# Side-chain edits to a nanobody against an ArnR1-like winged helix protein

The target was an ArnR1-like winged helix-turn-helix domain-containing protein from the TACK group of archaea, and the sequence used may represent a single domain. Its site combined helices rich in charged residues with a partly hydrophobic stretch near the C-terminus.

Target sequence: MTLLKSHIRILKELVNKGEKGVTASKLVSKREYRVKVIKFLESEGLVKVSYSGGGMRVYATERAKKLLERIEKERPELLVNS

Starting nanobody (VHH): QVQLQESGGGLVQPGGSLRLSCIASGRTSSTSFYGWFRQVPGKERTFVSGIGVSGGNTYYVNSVKGRFTISRDRAKNTVYLQMNSLKPEDTAVYYCAARLSPSLATYWGQGTQVTVSS

Folding the sequences together gives this model.
Amino acid sequence: MTLLKSHIRILKELVNKGEKGVTASKLVSKREYRVKVIKFLESEGLVKVSYSGGGMRVYATERAKKLLERIEKERPELLVNS
Amino acid sequence: QVQLQESGGGLVQPGGSLRLSCIASGRTSSTSFYGWFRQVPGKERTFVSGIGVSGGNTYYVNSVKGRFTISRDRAKNTVYLQMNSLKPEDTAVYYCAARLSPSLATYWGQGTQVTVSS
């Protein structure tokens, strides 16, 4: 599995928001990229998506939390935003 | 909020040495990682070196291994980057970063210029 900087940023934000999740439009502002990026992360088991109230809301999975913990130990610089 | 203040940059000849300092202040108790990054005009900031707060593990990009040493004085809440055997390609603005846990929020200093030129 190869992750882009944008994928790590999204996962960081989702883990930070916890059970509240984040609306998809806040994670990725451009609609074309939004669907592609979220679909990729969902296919890798890193996010779950909920549809209610008139929007798509995204949550980090346990797999995403474990991935970020491993990155913290091995490559913590990747968790630093520029 | 964490505030970071870098110092120690300057002009040095190839082969010379500089020591950068980063003083952290404010609400530093949640900081889990301090890093040094550098930026050349027109390019993204790139990682140089980092130090974990809890375990004290150090991290280096390959191009600086053996030449740069990161360290931390917990009592002074200060992170240092000892830069030896400096090369022209080390010329950049060097930024200190603090990353918090669990929030993963990141705070940056204003940067300090390092120029390596004959």

None of these binders was made or assayed; all structures and binding effects were computed. Residues are numbered sequentially along each chain, without an antibody numbering scheme.

In the starting model, binder residues F33, F37, F47, Y59 and W108 formed an aromatic surface against target P76, E77 and V80. Binder E44 and R99 made salt bridges with target K5 and E72, respectively, while binder L104 rested against target K12. Each design was made by editing the template, the best nanobody so far, and was compared with it.

## Y59K and L104V

The design carrying Y59K and L104V was predicted to bind far more weakly. In the template, Y59 in CDR2 lay against target P76 and hydrogen-bonded to the backbone of target K73, while L104 in CDR3 contacted target K12. Both edits removed packing surface, a possible cause, but no reliable complex emerged to show this.

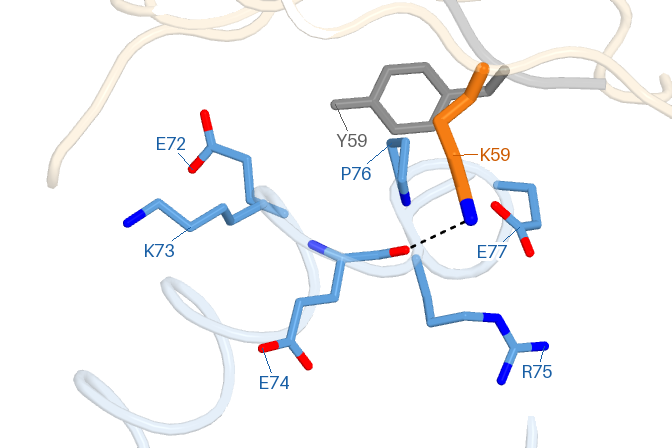
Y59K is shown near target K73, E74 and P76, with the old side chain gray, the new one orange and target residues blue. Only one of the repeated predictions is pictured each time, with dashes for its possible hydrogen bonds; some don't hold up in repeat predictions, and the text doesn't count them.

## G52K, S101G and T106E

Together, G52K, S101G and T106E were predicted to be strongly deleterious. Binder G52 and S101 had made no consistent target contact, and T106 only grazed target L79, V80 and N81. The design could not be placed with confidence, and these sparse contacts did not explain the loss.

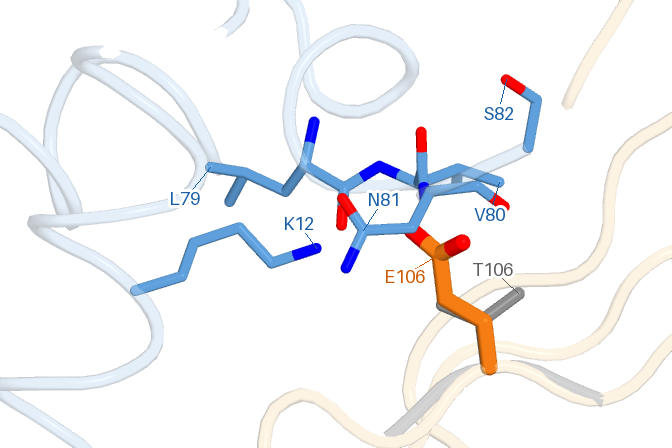
T106E is overlaid on the template's pose near target K12, V80 and N81.

## S32G and Y59I

With S32G and Y59I, predicted affinity was much lower. S32 in CDR1 had only brushed target E72. Isoleucine lacks both the ring and the hydroxyl of tyrosine, so the contacts with target P76 and K73 may have suffered, although the new binding geometry was uncertain.

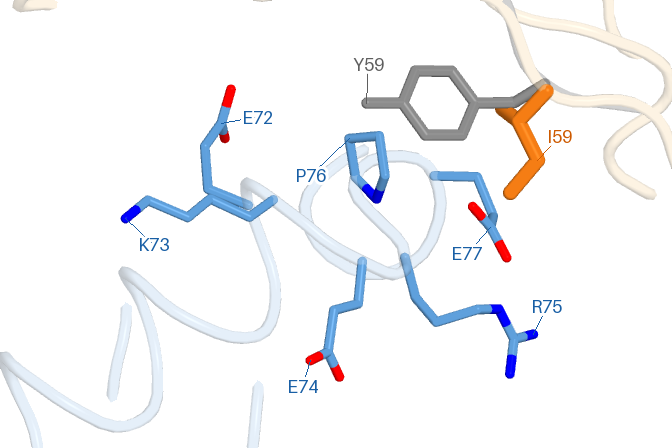
Y59I is overlaid on the template's pose beside target K73 and P76.

## F33L, R99H and L104M

The combination of F33L, R99H and L104M underperformed in silico. Binder F33 had covered target P76, E77 and V80, whereas leucine reached only P76. H99 stayed against target L79 and V80 but lost arginine's salt bridge to E72 and its hydrogen bond to the P76 backbone. Binder Y59 and W108 also lost hydrogen bonds to the target backbone.

In exchange, M104 extended beyond target K12 to V15 and L68, and binder S32 and S101 hydrogen-bonded to target E72. These gains apparently did not compensate.

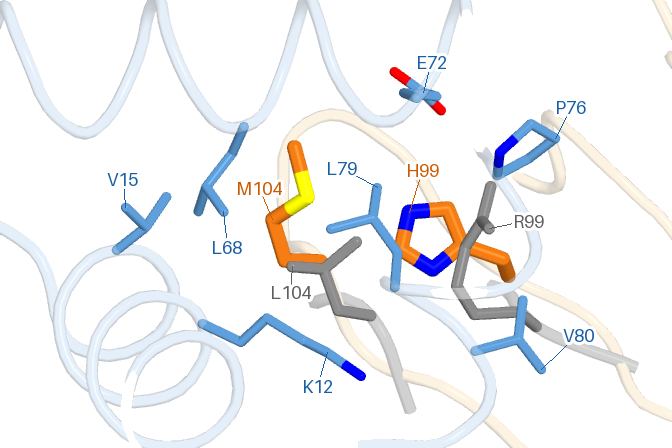
R99H and L104M are shown with target K12, V15, L68, E72 and L79.

## G52V and P102S

The nanobody bearing G52V and P102S was predicted to bind worse. Neither original residue had engaged the target consistently, and the design had no dependable pose, so contacts offered no explanation. Replacing glycine or proline alters backbone flexibility, which may have affected the loops.

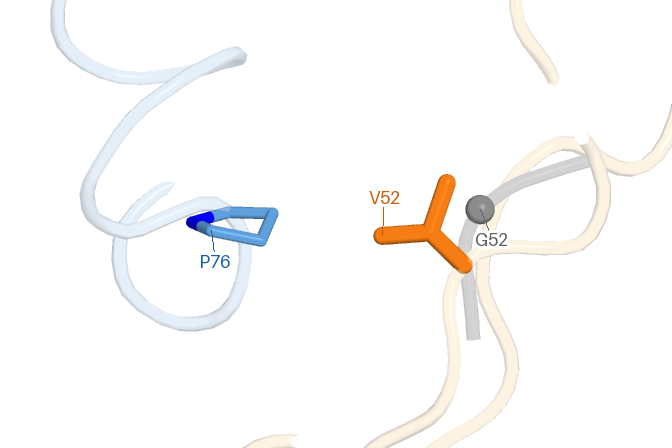
G52V is shown near target P76.

## Y59D and R99W

Predicted affinity was far lower after Y59D and R99W. Aspartate removed the ring that had met target P76, and neutral tryptophan could not preserve the salt bridge to target E72. Either loss could have mattered, but the complex was too uncertain to interpret.

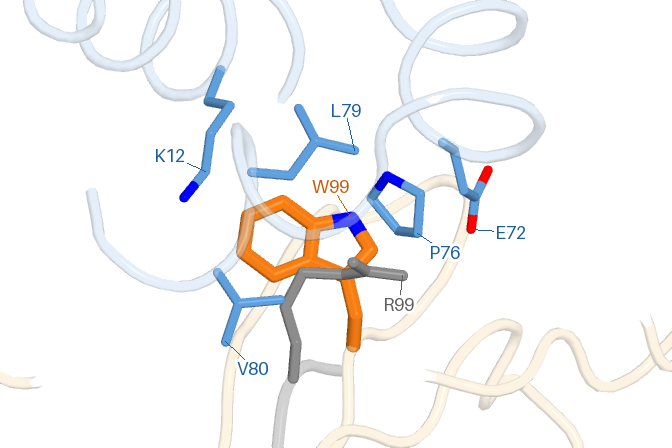
R99W is shown among target E72, P76, L79 and V80.

## F33W and Y59Q

The pair F33W and Y59Q was predicted to be deleterious. Both original rings had contacted target P76, with F33 also reaching target E77 and V80. Tryptophan may have been too bulky or glutamine a poorer packing partner; no trustworthy pose was available to decide.

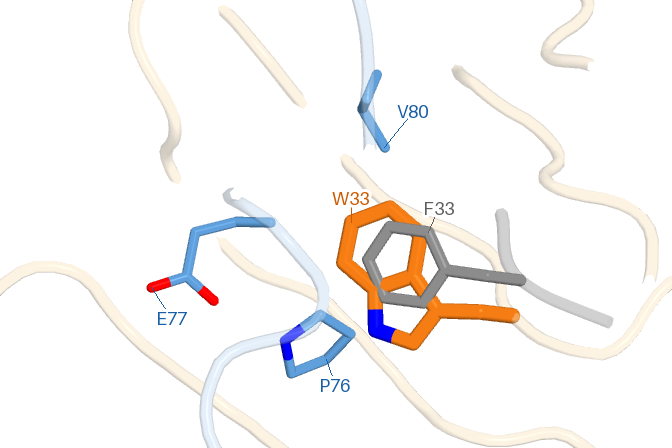
F33W is shown beside target P76, E77 and V80.

## S32P and T106V

A design with S32P and T106V greatly underperformed in silico. Binder S32 had lain at the fringe of target E72, and T106 at the fringe of target L79 to N81. Proline might have distorted CDR1, but the new arrangement was unresolved and such light contacts explained little.

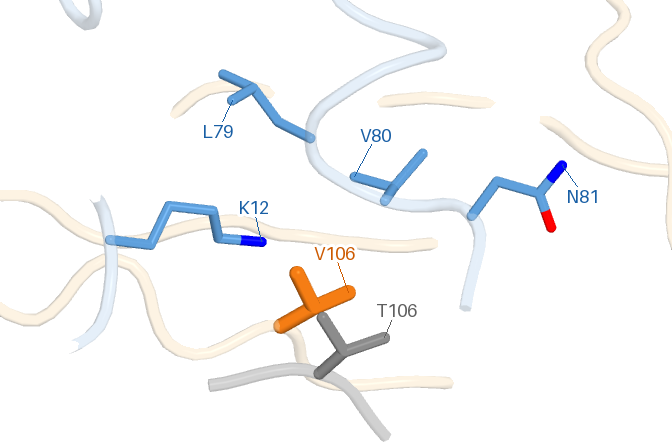
T106V is shown near target K12, L79, V80 and N81.

## G52K, P102S and L104Y

The design carrying G52K, P102S and L104Y was predicted to bind more tightly. Where glycine had offered no side chain, K52 reached target P76 and hydrogen-bonded to the backbone of target E72. Y104 kept leucine's contact with target K12, added L68 and L79, and made a backbone hydrogen bond to target N81. S102 merely skimmed target N16.

Broader coverage by the larger side chains plausibly helped, although no edit was isolated. G52K had also appeared in an unfavorable combination, so its partners seemed to matter. All three edits entered the template.

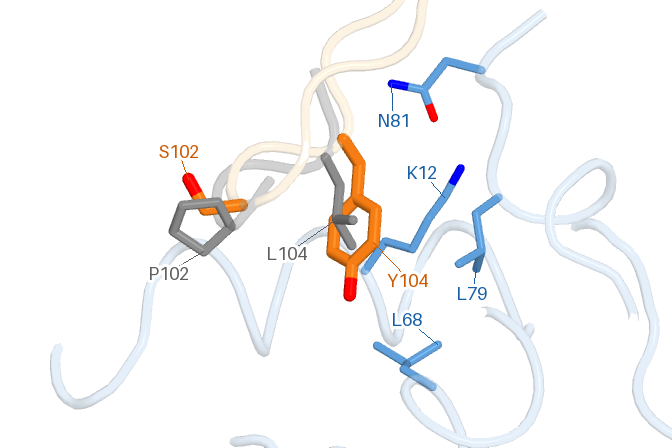
L104Y and P102S are shown with target K12, L68, L79 and N81.

## Y104N and T106E

With Y104N and T106E, predicted affinity was higher. T106 had by now settled against target V80 and hydrogen-bonded to the N81 backbone; glutamate preserved both contacts and added a salt bridge to target K12. N104 gave up target L68, L79 and N81, remained against K12 and hydrogen-bonded to N16.

The backbone of binder S103 also bonded to target N16, and binder K52 took over from Y59 in bonding to the target K73 backbone. Binder R99 now lay close to target K12, a pairing of positive charges that E106 may have offset. Both edits were carried forward.

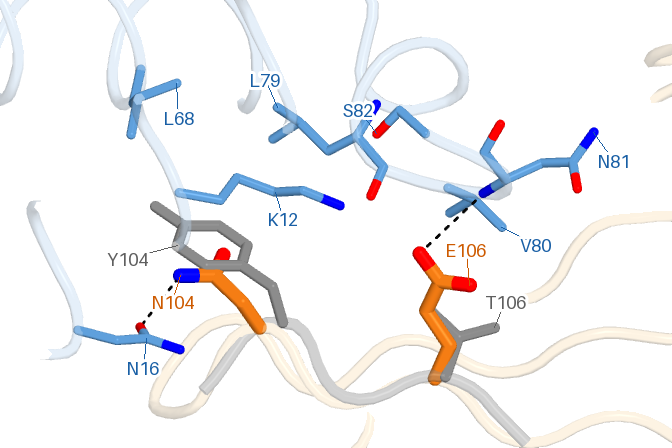
T106E and Y104N are shown with target K12, N16, V80 and N81.

## R99L and S101K

The edits R99L and S101K were predicted to be strongly deleterious. Leucine still contacted target L79 and V80 but lost the salt bridge to E72 and a hydrogen bond to the L79 backbone. K101 found no stable partner, whereas serine had grazed target E72, and binder N104 lost its hydrogen bond to target N16.

Binder K52 formed its own salt bridge with target E72. This did not rescue the design, suggesting that the geometry of arginine may have mattered along with its charge.

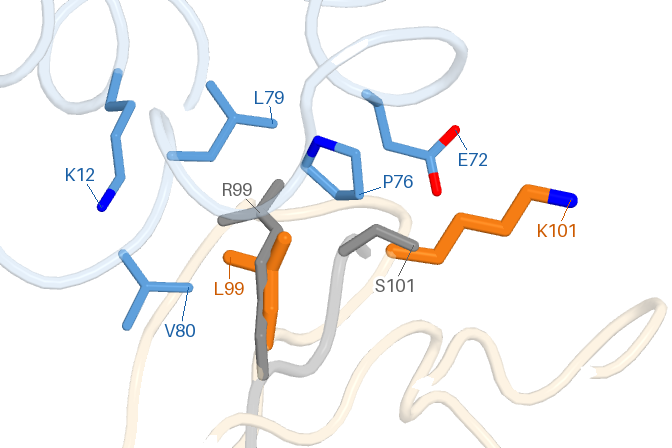
R99L and S101K are shown near target K12, E72, L79 and V80.

## S32A and N104Y

Together, S32A and N104Y were predicted to be neutral, and the template was retained. Alanine, like serine, scarcely met target E72. Y104 regained target L68 and L79, while the hydrogen bonds from binder positions 103 and 104 to target N16 disappeared.

Hydrophobic packing and polar bonding thus appeared roughly interchangeable here. This pointed to T106E as the likelier source of the earlier gain, provided S32A had little effect.

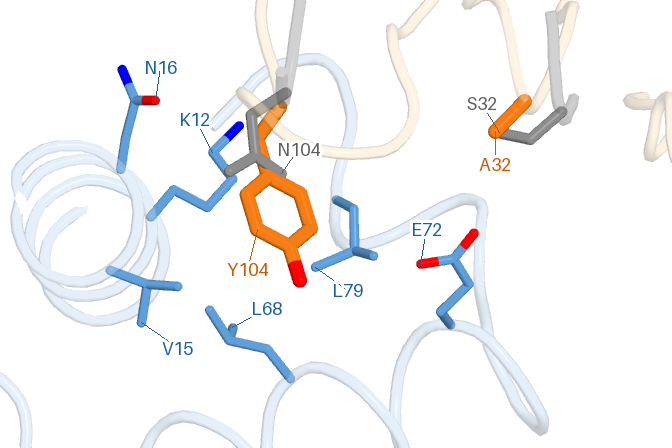
N104Y and S32A are shown with target K12, N16, L68, E72 and L79.

## Y59W and S103N

The combination of Y59W and S103N outperformed the template in silico. W59 maintained tyrosine's contact with target P76 and added a hydrogen bond to the backbone of target E74. An indole offers both a broad face for proline and an NH donor, which may have suited this spot.

N103 kept serine's backbone hydrogen bond to target N16, while binder K52 lost its contacts with target K73 and P76. The visible gain lay at position 59, but the edits were not separated. Both joined the template.

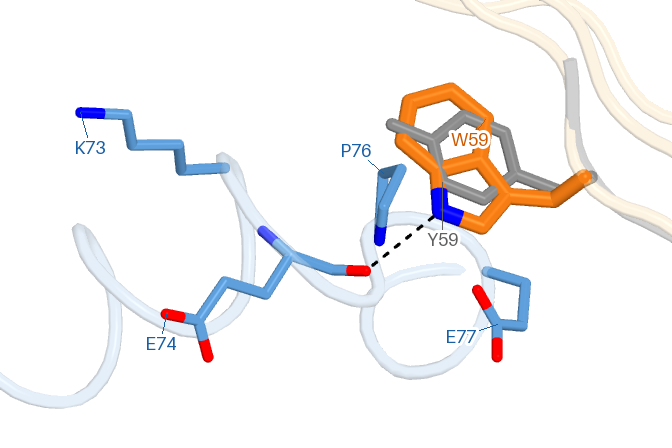
Y59W is shown beside target K73, E74, P76 and E77.

## R99I and E106V

After R99I and E106V, the nanobody was predicted to bind far worse. Neither hydrophobic replacement could sustain the salt bridges from R99 to target E72 and from E106 to target K12. Lost charge pairing was a reasonable explanation, although no convincing complex was obtained.

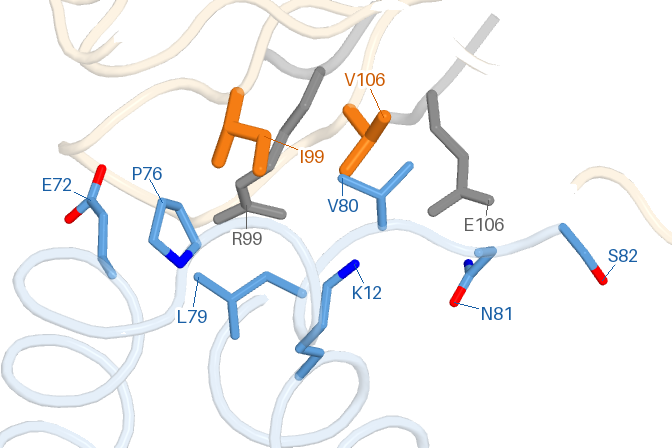
R99I and E106V are shown with target K12, E72, V80 and N81.

## F33Y, A97Y and N103D

Predicted affinity was much lower with F33Y, A97Y and N103D. Binder F33 had covered target P76, E77 and V80, A97 had just reached V80, and N103 had bonded to target N16 through its own backbone. The tyrosines may have crowded target V80, but the design's placement remained uncertain.

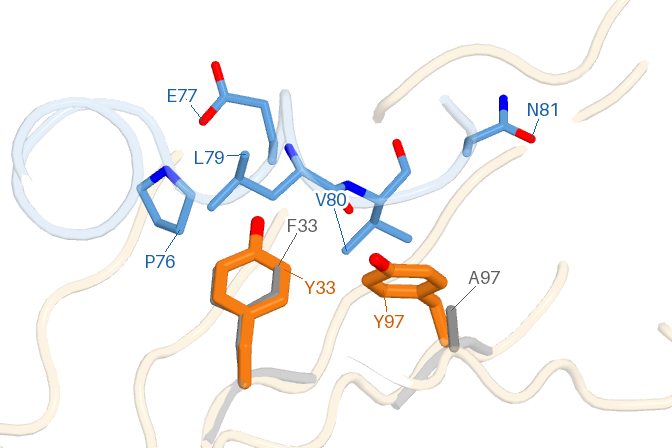
F33Y and A97Y are overlaid on the template's pose near target P76, E77 and V80.

## F33T and N103R

The design bearing F33T and N103R was predicted to bind much more weakly. Threonine was probably too small to span target P76, E77 and V80 as phenylalanine had. Arginine could in principle have kept the backbone bond to target N16, but without a reliable pose neither contribution could be judged.

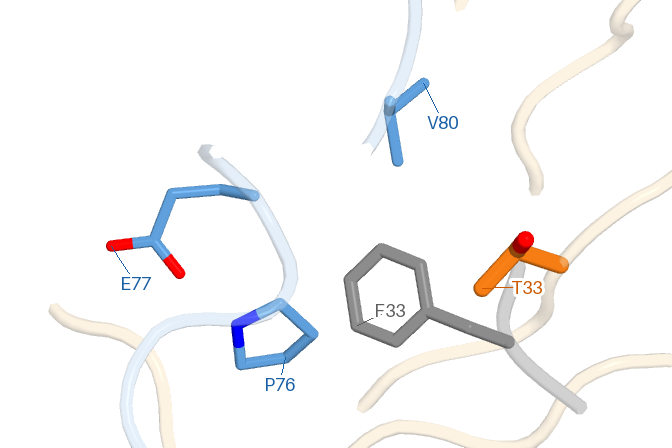
F33T is shown beside target P76, E77 and V80.

## F33L, S101Y and E106D

Combining F33L, S101Y and E106D was predicted to be highly deleterious. The edits removed the ring over target P76, E77 and V80, added bulk near target E72, and shortened the acidic side chain paired with target K12. Any of these might have contributed, and the new contacts could not be established.

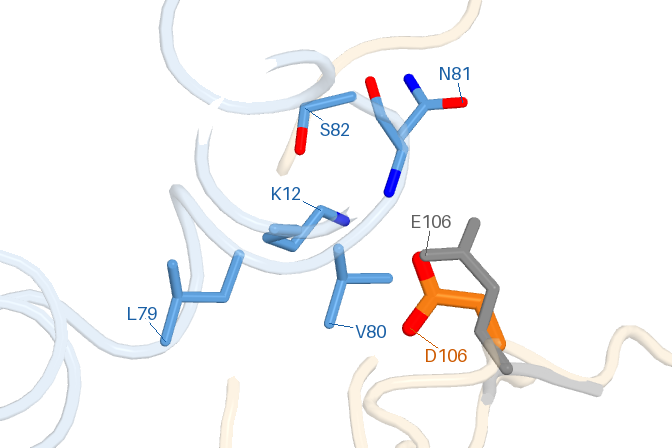
E106D is overlaid on the template's pose near target K12, V80 and N81.

## S32Y and S101I

With S32Y and S101I, the design underperformed in silico by a wide margin. Both serines had made only glancing contact with target E72. Larger residues may have obstructed its salt bridge with binder R99, though no dependable model supported that inference.

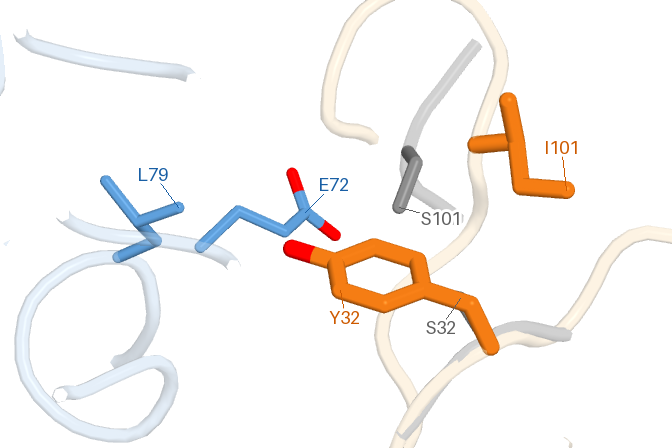
S32Y and S101I are overlaid on the template's pose near target E72 and L79.

## The final design and the preferences of the site

The best design carried G52K, Y59W, P102S, S103N, L104N and T106E. It was predicted to bind far better than the starting nanobody, and its interface was modelled with moderate confidence.

Final sequence: QVQLQESGGGLVQPGGSLRLSCIASGRTSSTSFYGWFRQVPGKERTFVSGIKVSGGNTWYVNSVKGRFTISRDRAKNTVYLQMNSLKPEDTAVYYCAARLSSNNAEYWGQGTQVTVSS

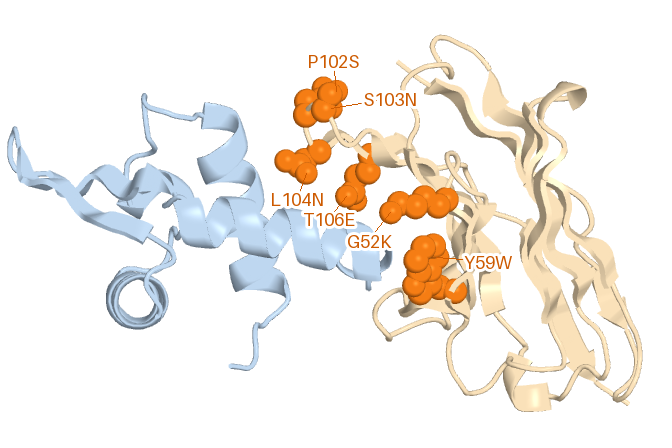
The final complex is shown with the target pale blue, the binder pale orange and side chains that differ from the start as orange spheres.

Because edits always came in groups, preferences at single positions remained inferences. The predictions favored aromatic cover for target P76, E77 and V80, supplied by binder F33 and W59 together with the unedited framework residues F37, F47 and W108. Around this core they favored complementary charges, with binder R99 facing target E72, E106 facing target K12 and the unedited E44 facing target K5.

Hydrogen bonds completed the modelled interface: binder K52, W59, R99 and E106 engaged the target backbone at E72, E74, L79 and N81, respectively. Binder R45 also bonded to target N81, and binder N103 and N104 to target N16. Position 104 appeared to accept either asparagine for hydrogen bonding or tyrosine for packing.

The predictions disfavored every design that replaced binder F33, R99 or S101, or put a non-aromatic residue at position 59. Overall, they favored keeping phenylalanine at 33, tryptophan or tyrosine at 59, arginine at 99 and glutamate at 106, with serine or alanine at 32 and serine at 101 leaving room around target E72.